Shaping a small helical binder for YoeB

The target is a putative mRNA interferase, YoeB, from Bacteroidota. Its sequence is: MGYGKFQITFTEKAITHLSFWQKSGNKVIIKKIEQLPESISNTPAEGIGKPELLKHELAGRYSRRISHEHRIVYRVDGDTVYILSLKGNY

The site spans a strand near the target's N-terminus and the helices that follow it, with nonpolar side chains in the middle and charged ones around the rim. We start from this 81-residue minibinder: QKKKKYAKNFSKKGGLVKLINKFLFFANKAKKSGKSKEDAFKFLYYFKEELKKLFDDDDDDYIEFIFRILKRIFFRLFRNL

Structure prediction before any mutation:
């Protein structure tokens, strides 16, 4: 349990994915994306979306499910979380 | 006309990324400095007005989507017991 919340930072790629999802009108995915960053900022390694620490070429990054087909991918560096992607399956 | 639209969209995206991350950085700093919850609410809604300046009325749904994401993170940050 970390004191204070983790700082969230979005990459440009992640912001592009937010625009994509909003334009898609997919309310289920939009709702999930509204919830995930809050959960990640609180507890990067546990919470909603079945958090998984990725391996091999993606080592050091986490994944959580947005839907069957899509994941949120992020990495933790000190007290900062970098949200790298909000679209695609890994 | 197409060139101007493209340049505006690219600039809007770059400005949006900076604004969002700036908000998140200052929200954490305000929490660490012991700012009151009330002062922090003023900052949150000031940020929403800054978002609106980057976009036309056509983008209200996107602005609200961004605001809902940031609001959740913001309230979690100030929810200490």

All structures and binding outcomes here are computed rather than measured, and they could be mistaken. The binder's first helix lies along the target's strand, while its third rests against the target's helices. Every swap is made in the binder, and each design is compared with its parent, the best design up to that point.

With I66M, predicted engagement of the target wanes. Methionine touches target Leu18 just as isoleucine did, but binder Leu24 loses its backbone hydrogen bond to target Gln7, and binder Phe65 leaves target Ile33. The stiffer, branched isoleucine may seat the helices better.

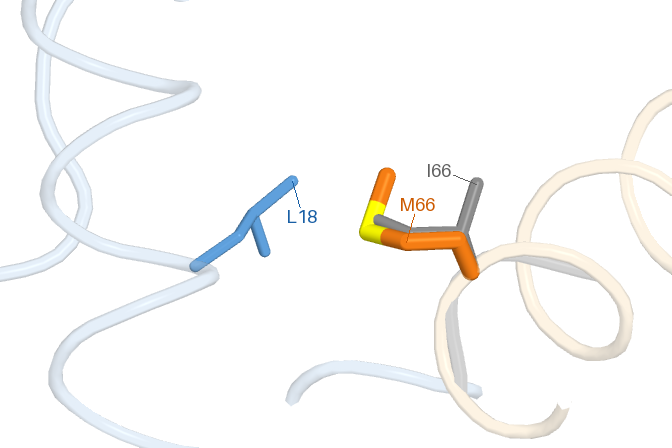
I66M beside target Leu18, with the old side chain in gray, the new one in orange and the target in blue. Throughout, dashed lines are the polar contacts of just the one model drawn; the text goes by what most predictions agree on, which may be fewer bonds.

In the K13Q+V17R+Y62V+R72T variant, the modelled bond with the target is weaker than in the parent. Tyr62 covered target Leu18, Ser19 and Gln22, whereas valine reaches only Ser19. Arg17 gives up valine's contacts with target Glu12 and Ile15, and Thr72 cannot keep arginine's salt bridge to target Glu38. Any of these losses could contribute.

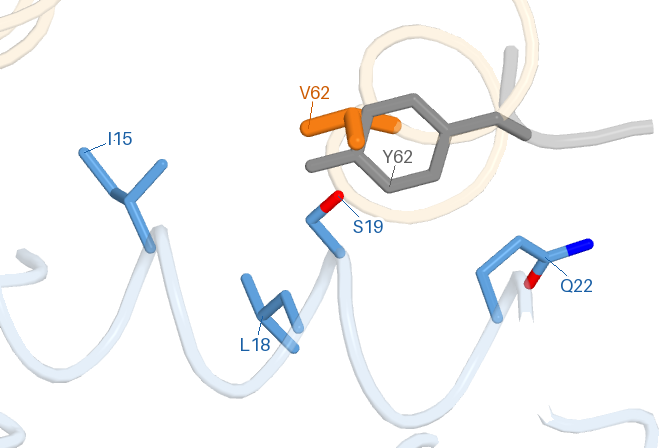
Y62V with target Ile15, Leu18, Ser19 and Gln22.

Changing the binder by F65M has no net effect on predicted binding. Methionine keeps the contacts with target Leu18, Gln22 and Glu34 but misses Ile30 and Ile33, while binder Tyr62 gains a hydrogen bond to the backbone of target Ile15. An aromatic ring seems optional here, though the parent stays.

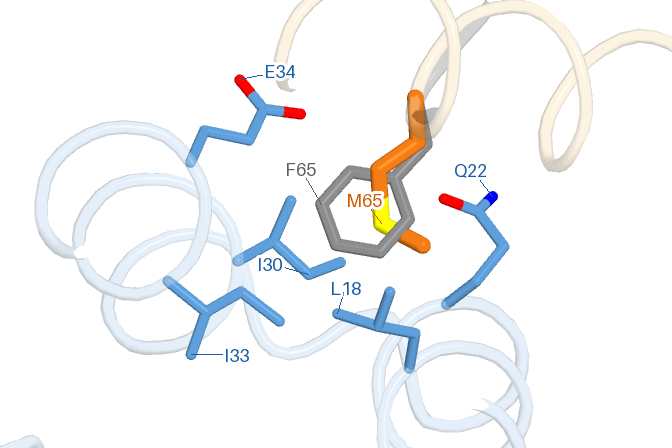
F65M with target Leu18, Gln22, Ile30, Ile33 and Glu34.

Computed engagement falls sharply with D61S+F65L+I69S+I73M, and the binder shifts position. Ile69 and Ile73 lay against target Pro37, and neither replacement does. Ser69 hydrogen-bonds to target Gln22 and Glu34, Met73 moves to target Phe10, Leu18 and Glu34, and Leu65 retains only Gln22. New polar bonds apparently cannot make up for the disturbed nonpolar fit.

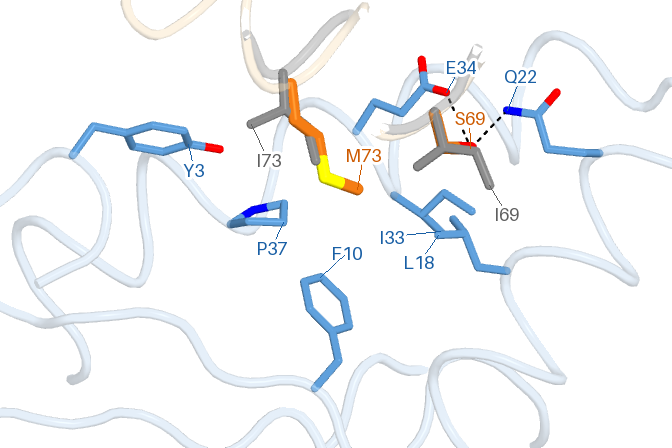
I69S and I73M with target Phe10, Leu18, Gln22, Glu34 and Pro37, the old binder laid onto the new pose.

In the I20E variant, binding is predicted to be far weaker, and the binder has no reliable placement. Ile20 rested against target Phe10. Burying a carboxylate beside that ring would mean stripping away its water without offering a partner charge, which probably explains the result.

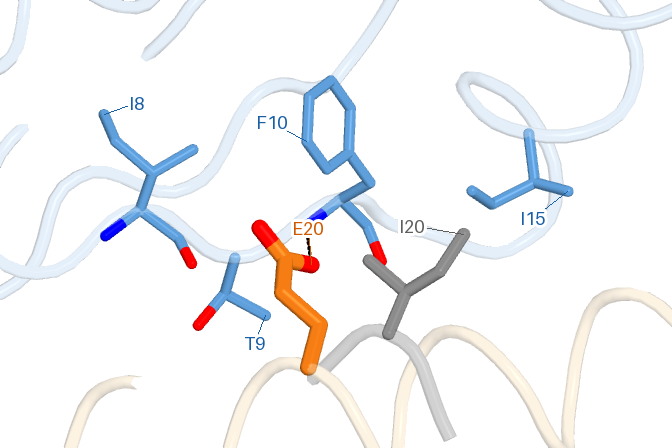
I20E with target Ile8, Thr9, Phe10 and Ile15.

After K13Y+F65I+I73E+R76N, expected binding is badly impaired. The way this binder docks is too uncertain to read new contacts from. Glu73 is a plausible culprit, since it puts a charge where isoleucine met target Ile8 and Pro37, but it is not tested alone.

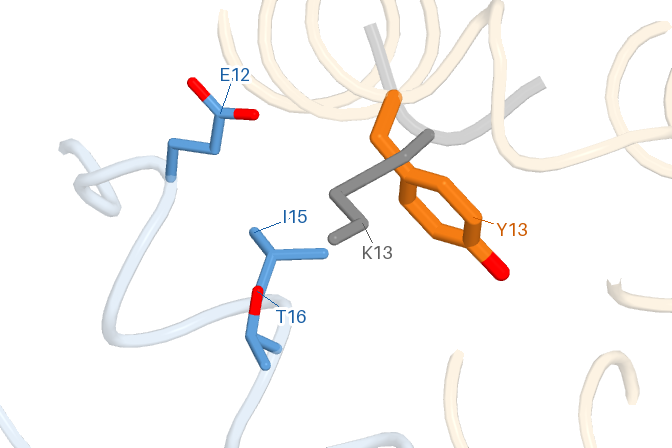
K13Y with target Glu12, Ile15 and Thr16, the variant laid onto the earlier design's pose.

With N28M, predicted engagement intensifies. Asn28 only grazed target Gln7, whereas methionine lies along Lys5, Phe6 and Gln7. Its longer, flexible, nonpolar side chain likely covers surface that asparagine left open. Binder Arg76 also trades an awkward closeness to target Lys5 for a salt bridge with Glu38. This design becomes the parent.

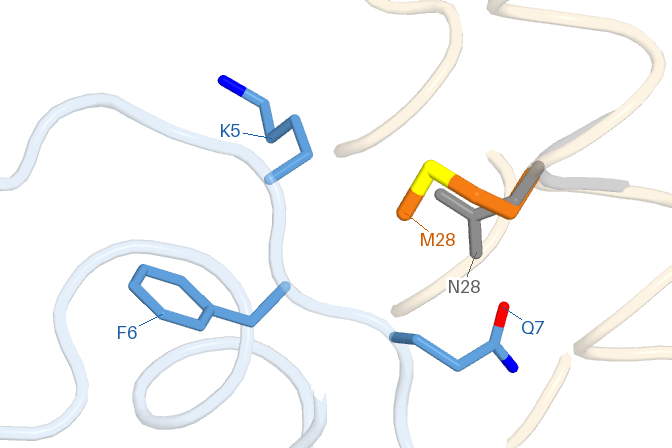
N28M with target Lys5, Phe6 and Gln7.

The L16F+L24V+D61N+R76A variant has a much weaker modelled hold on the target. Phe16 loses leucine's contact with target Ile15. Val24 no longer reaches target Phe10 or makes the backbone hydrogen bond to Gln7, and Ala76 forfeits the salt bridge to target Glu38. Both helices give something up, so the blame cannot be narrowed.

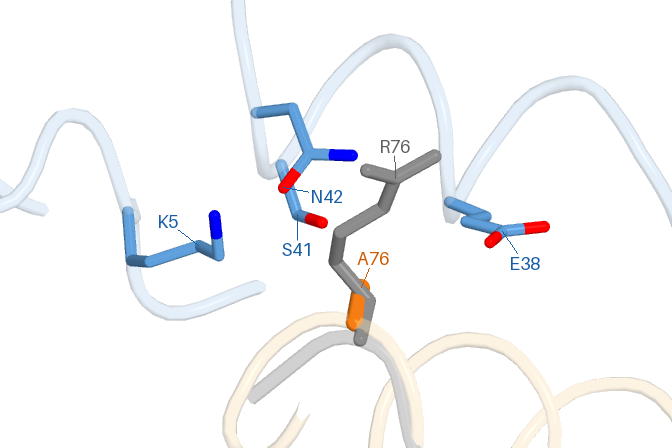
R76A with target Lys5, Glu38, Ser41 and Asn42.

Next comes L16T+M28E+Y62L+F65I, and what follows is a large drop in predicted binding. Thr16 leaves target Ile15, and Glu28 keeps none of methionine's contacts, even with the positive target Lys5 nearby. Leu62 and Ile65 retain most of their predecessors' partners, which suggests the first helix as the main trouble.

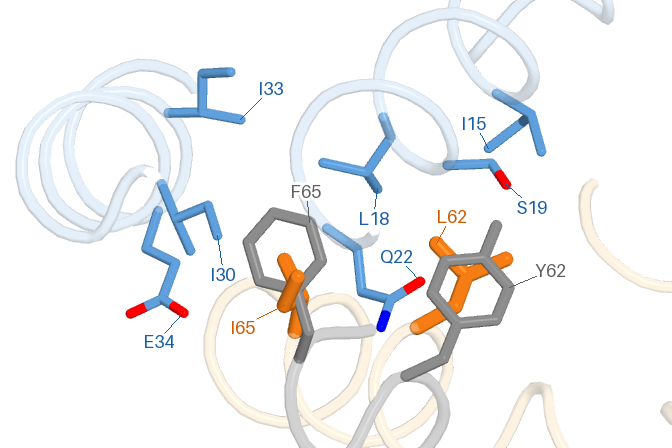
F65I and Y62L with target Ile15, Leu18, Ser19, Gln22, Ile30, Ile33 and Glu34.

Engagement by V17P+F65L+I73V+R76L is computed to decline steeply. Leu65 misses target Leu18, Ile30 and Ile33, and Leu76 loses the bridge to target Glu38. Pro17 keeps valine's partners, but proline disrupts helical hydrogen bonding, which may be why binder Leu16 and Ile20 lift off target Ile15 and Phe10.

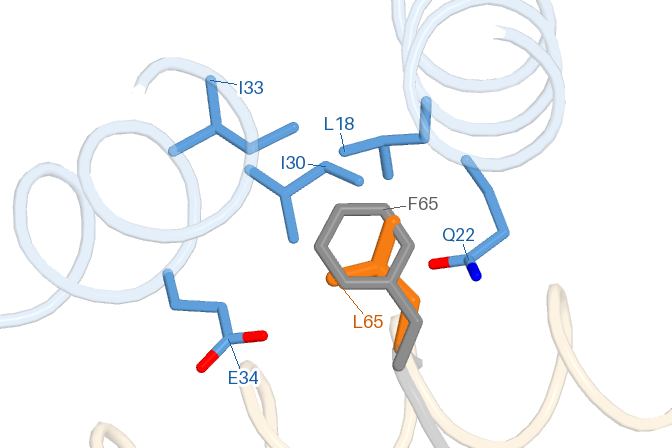
F65L with target Leu18, Gln22, Ile30, Ile33 and Glu34.

In the V17A+S33A+F55L+R76Q variant, the predicted bond is stronger than in the parent. Gln76 gives up arginine's salt bridge but still touches target Glu38, reaches Lys5 and hydrogen-bonds to Asn42. A neutral amide may suit this patch of mixed charge. Ala17 keeps target Glu12 while releasing Ile15, and binder positions 33 and 55 stay off the target. No swap can claim the gain alone, and all four carry forward.

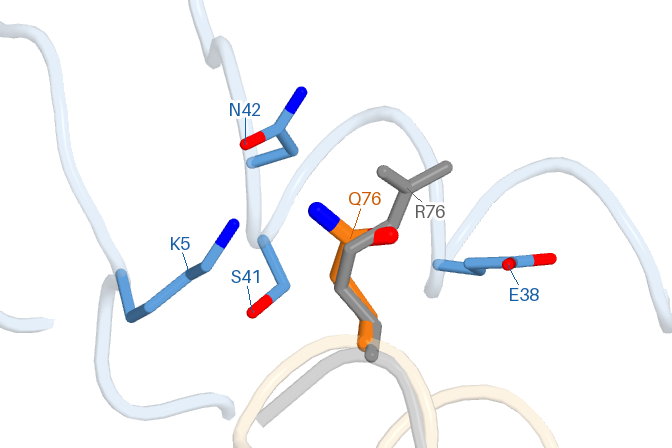
R76Q with target Lys5, Glu38, Ser41 and Asn42.

The swap R79K makes no real difference to expected binding. Binder Arg79 formed a salt bridge with target Glu38, and lysine makes no lasting contact. An exposed ion pair on a loop is probably worth little, and the parent is kept.

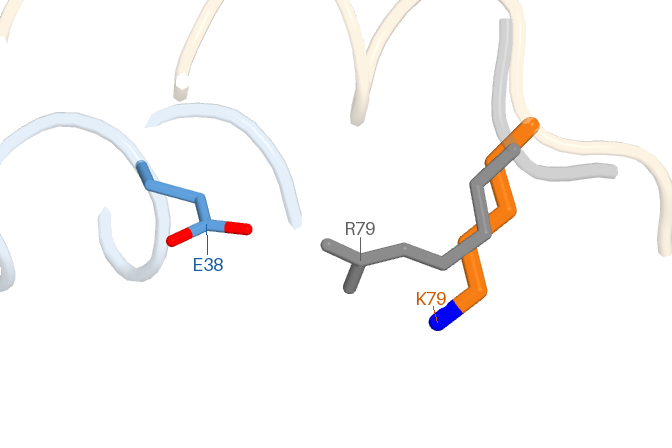
R79K with target Glu38.

Modelled engagement strengthens with F25R+K31H+Y62L+L77I. Binder His31 touches target Lys5, which the lysine it replaces did not, perhaps because a mostly neutral ring avoids repulsion. Binder Lys13 and Asp61 also settle against target Thr16 and Gln22. Yet Leu62 drops tyrosine's contacts with target Ile15 and Leu18, and Arg25 and Ile77 only skim the surface, so the contacts explain the gain only partly. This is the new parent.

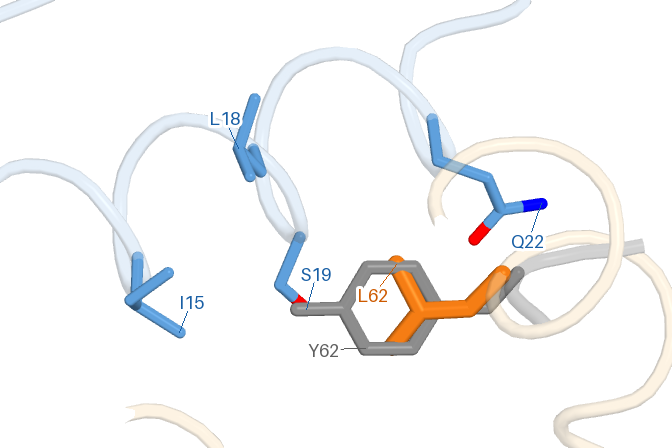
Y62L with target Ile15, Leu18, Ser19 and Gln22.

In the R25K+M28L+L62P+R68K variant, predicted binding is far weaker. Leu28 keeps target Gln7 but falls short of Lys5, and Lys68 lacks arginine's salt bridge to target Glu34. Pro62 retains leucine's partners, although it may strain the third helix.

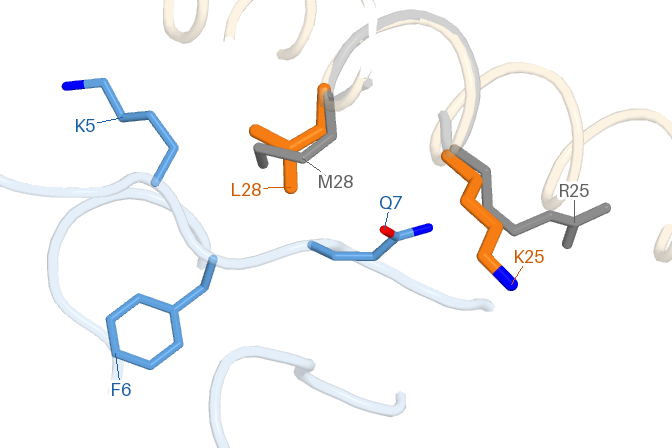
M28L and R25K with target Lys5, Phe6 and Gln7.

The binder is changed by L16F+L24Q+F78I+R79Y, and computed binding suffers greatly. Gln24 finds a hydrogen bond to the backbone of target Ile8, but loses leucine's contact with Phe10 and its backbone bond to Gln7. Phe16 does touch target Ile15 this time, while positions 78 and 79 lose only glancing contacts. A polar side chain may fit poorly beside the strand's nonpolar face.

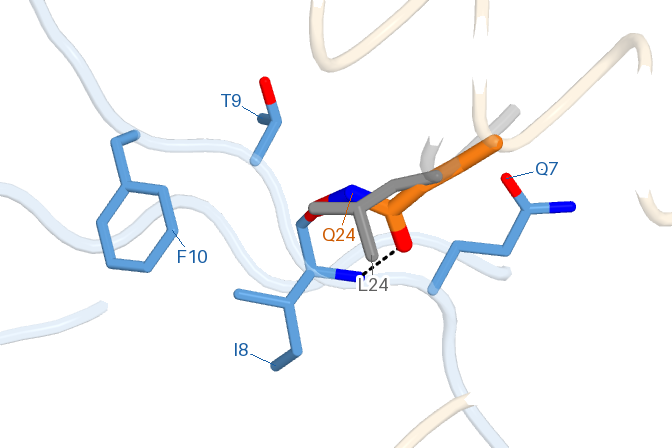
L24Q with target Gln7, Ile8, Thr9 and Phe10.

With K13R+A17D+N21A+M28R, predicted engagement fades markedly and the binder docks differently. Ala21 cannot make asparagine's hydrogen bond to the backbone of target Phe10, which may have kept the helix in register. Asp17 moves from the like-charged target Glu12 to Thr9, and Arg28 merely brushes the stretch that methionine covered.

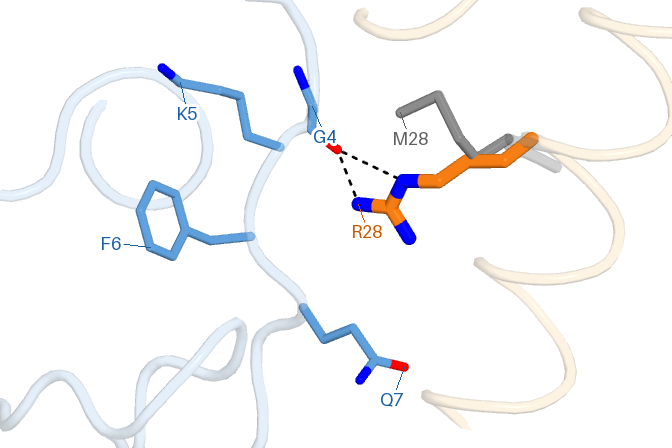
M28R with target Gly4, Lys5, Phe6 and Gln7, the old binder laid onto the new pose.

In the N80G variant, the modelled bond is about as strong as in the parent, which is retained. Neither asparagine nor glycine engages the target from this spot in the binder's tail.

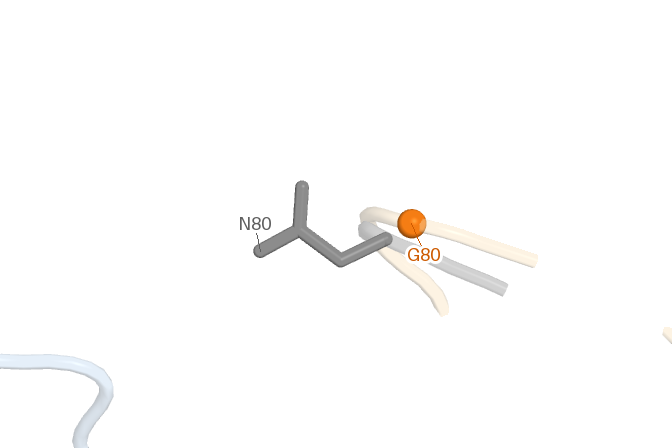
N80G, with no target residue close enough to be drawn.

Introducing A17M+D61L+I69E+I77R brings a severe loss of predicted binding, with no trustworthy arrangement of the complex. Ile69 sat against target Leu18 and Glu34, so glutamate there would face both a nonpolar side chain and a like charge. That is a likely cause, though the other swaps could share it.

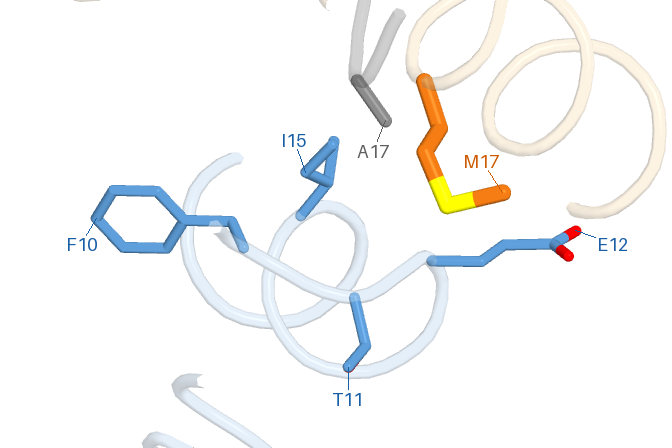
A17M with target Phe10, Thr11, Glu12 and Ile15.

Expected engagement drops heavily with A17S+L62K+F65M+R72Q, and again the binder cannot be placed with confidence. F65M was harmless alone in an earlier parent, so suspicion leans toward the others. Gln72 removes the charge that paired with target Glu38, and Lys62 adds one where leucine met target Ser19 and Gln22.

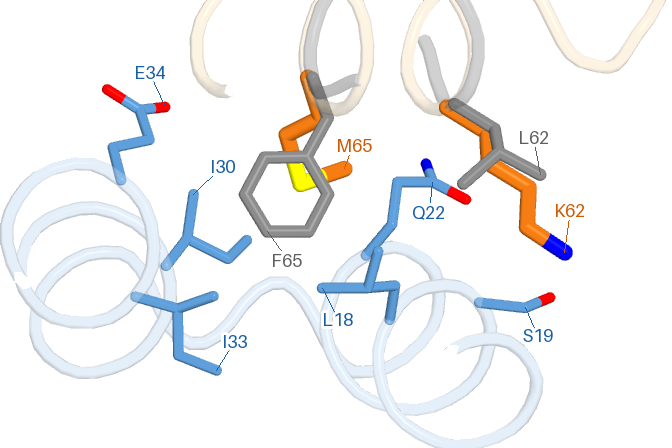
F65M and L62K with target Leu18, Ser19, Gln22, Ile30, Ile33 and Glu34, the variant laid onto the earlier design's pose.

The best design overall carries V17A+F25R+N28M+K31H+S33A+F55L+Y62L+R76Q+L77I. It is predicted to bind far better than the starting design, with a confidently modelled interface. Its sequence is: QKKKKYAKNFSKKGGLAKLINKFLRFAMKAHKAGKSKEDAFKFLYYFKEELKKLLDDDDDDLIEFIFRILKRIFFQIFRNL

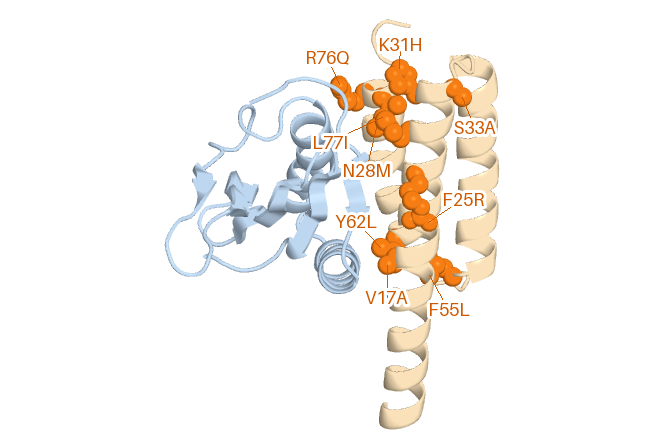
The whole final complex, with the target in pale blue, the binder in pale orange and the side chains that differ from the start as orange spheres.

For this target, the predictions favor a nonpolar core spread over both contacting helices. On the binder's first helix, Leu16 meets target Ile15, Ile20 and Leu24 cover Phe10, and Asn21 hydrogen-bonds to the strand's backbone. A long, uncharged methionine at 28 extends the contact to target Lys5. On the third helix, position 65 takes phenylalanine or methionine, isoleucine is preferred to methionine at 66, and Ile69 and Ile73 cover target Leu18 and Pro37.

At the rim, the favored designs keep Arg68 and Arg72 opposite target Glu34 and Glu38. The best also has alanine at 17, histidine at 31, leucine at 62 and glutamine at 76, and its Lys32 pairs with target Asp79. Binder positions 79 and 80 appear tolerant. The predictions argue most directly against a buried charge at 20. Less certainly, because those swaps came in groups, they discourage acids at 69 and 73, charges at 28, prolines in the contacting helices, and trading the core's nonpolar contacts for hydrogen bonds.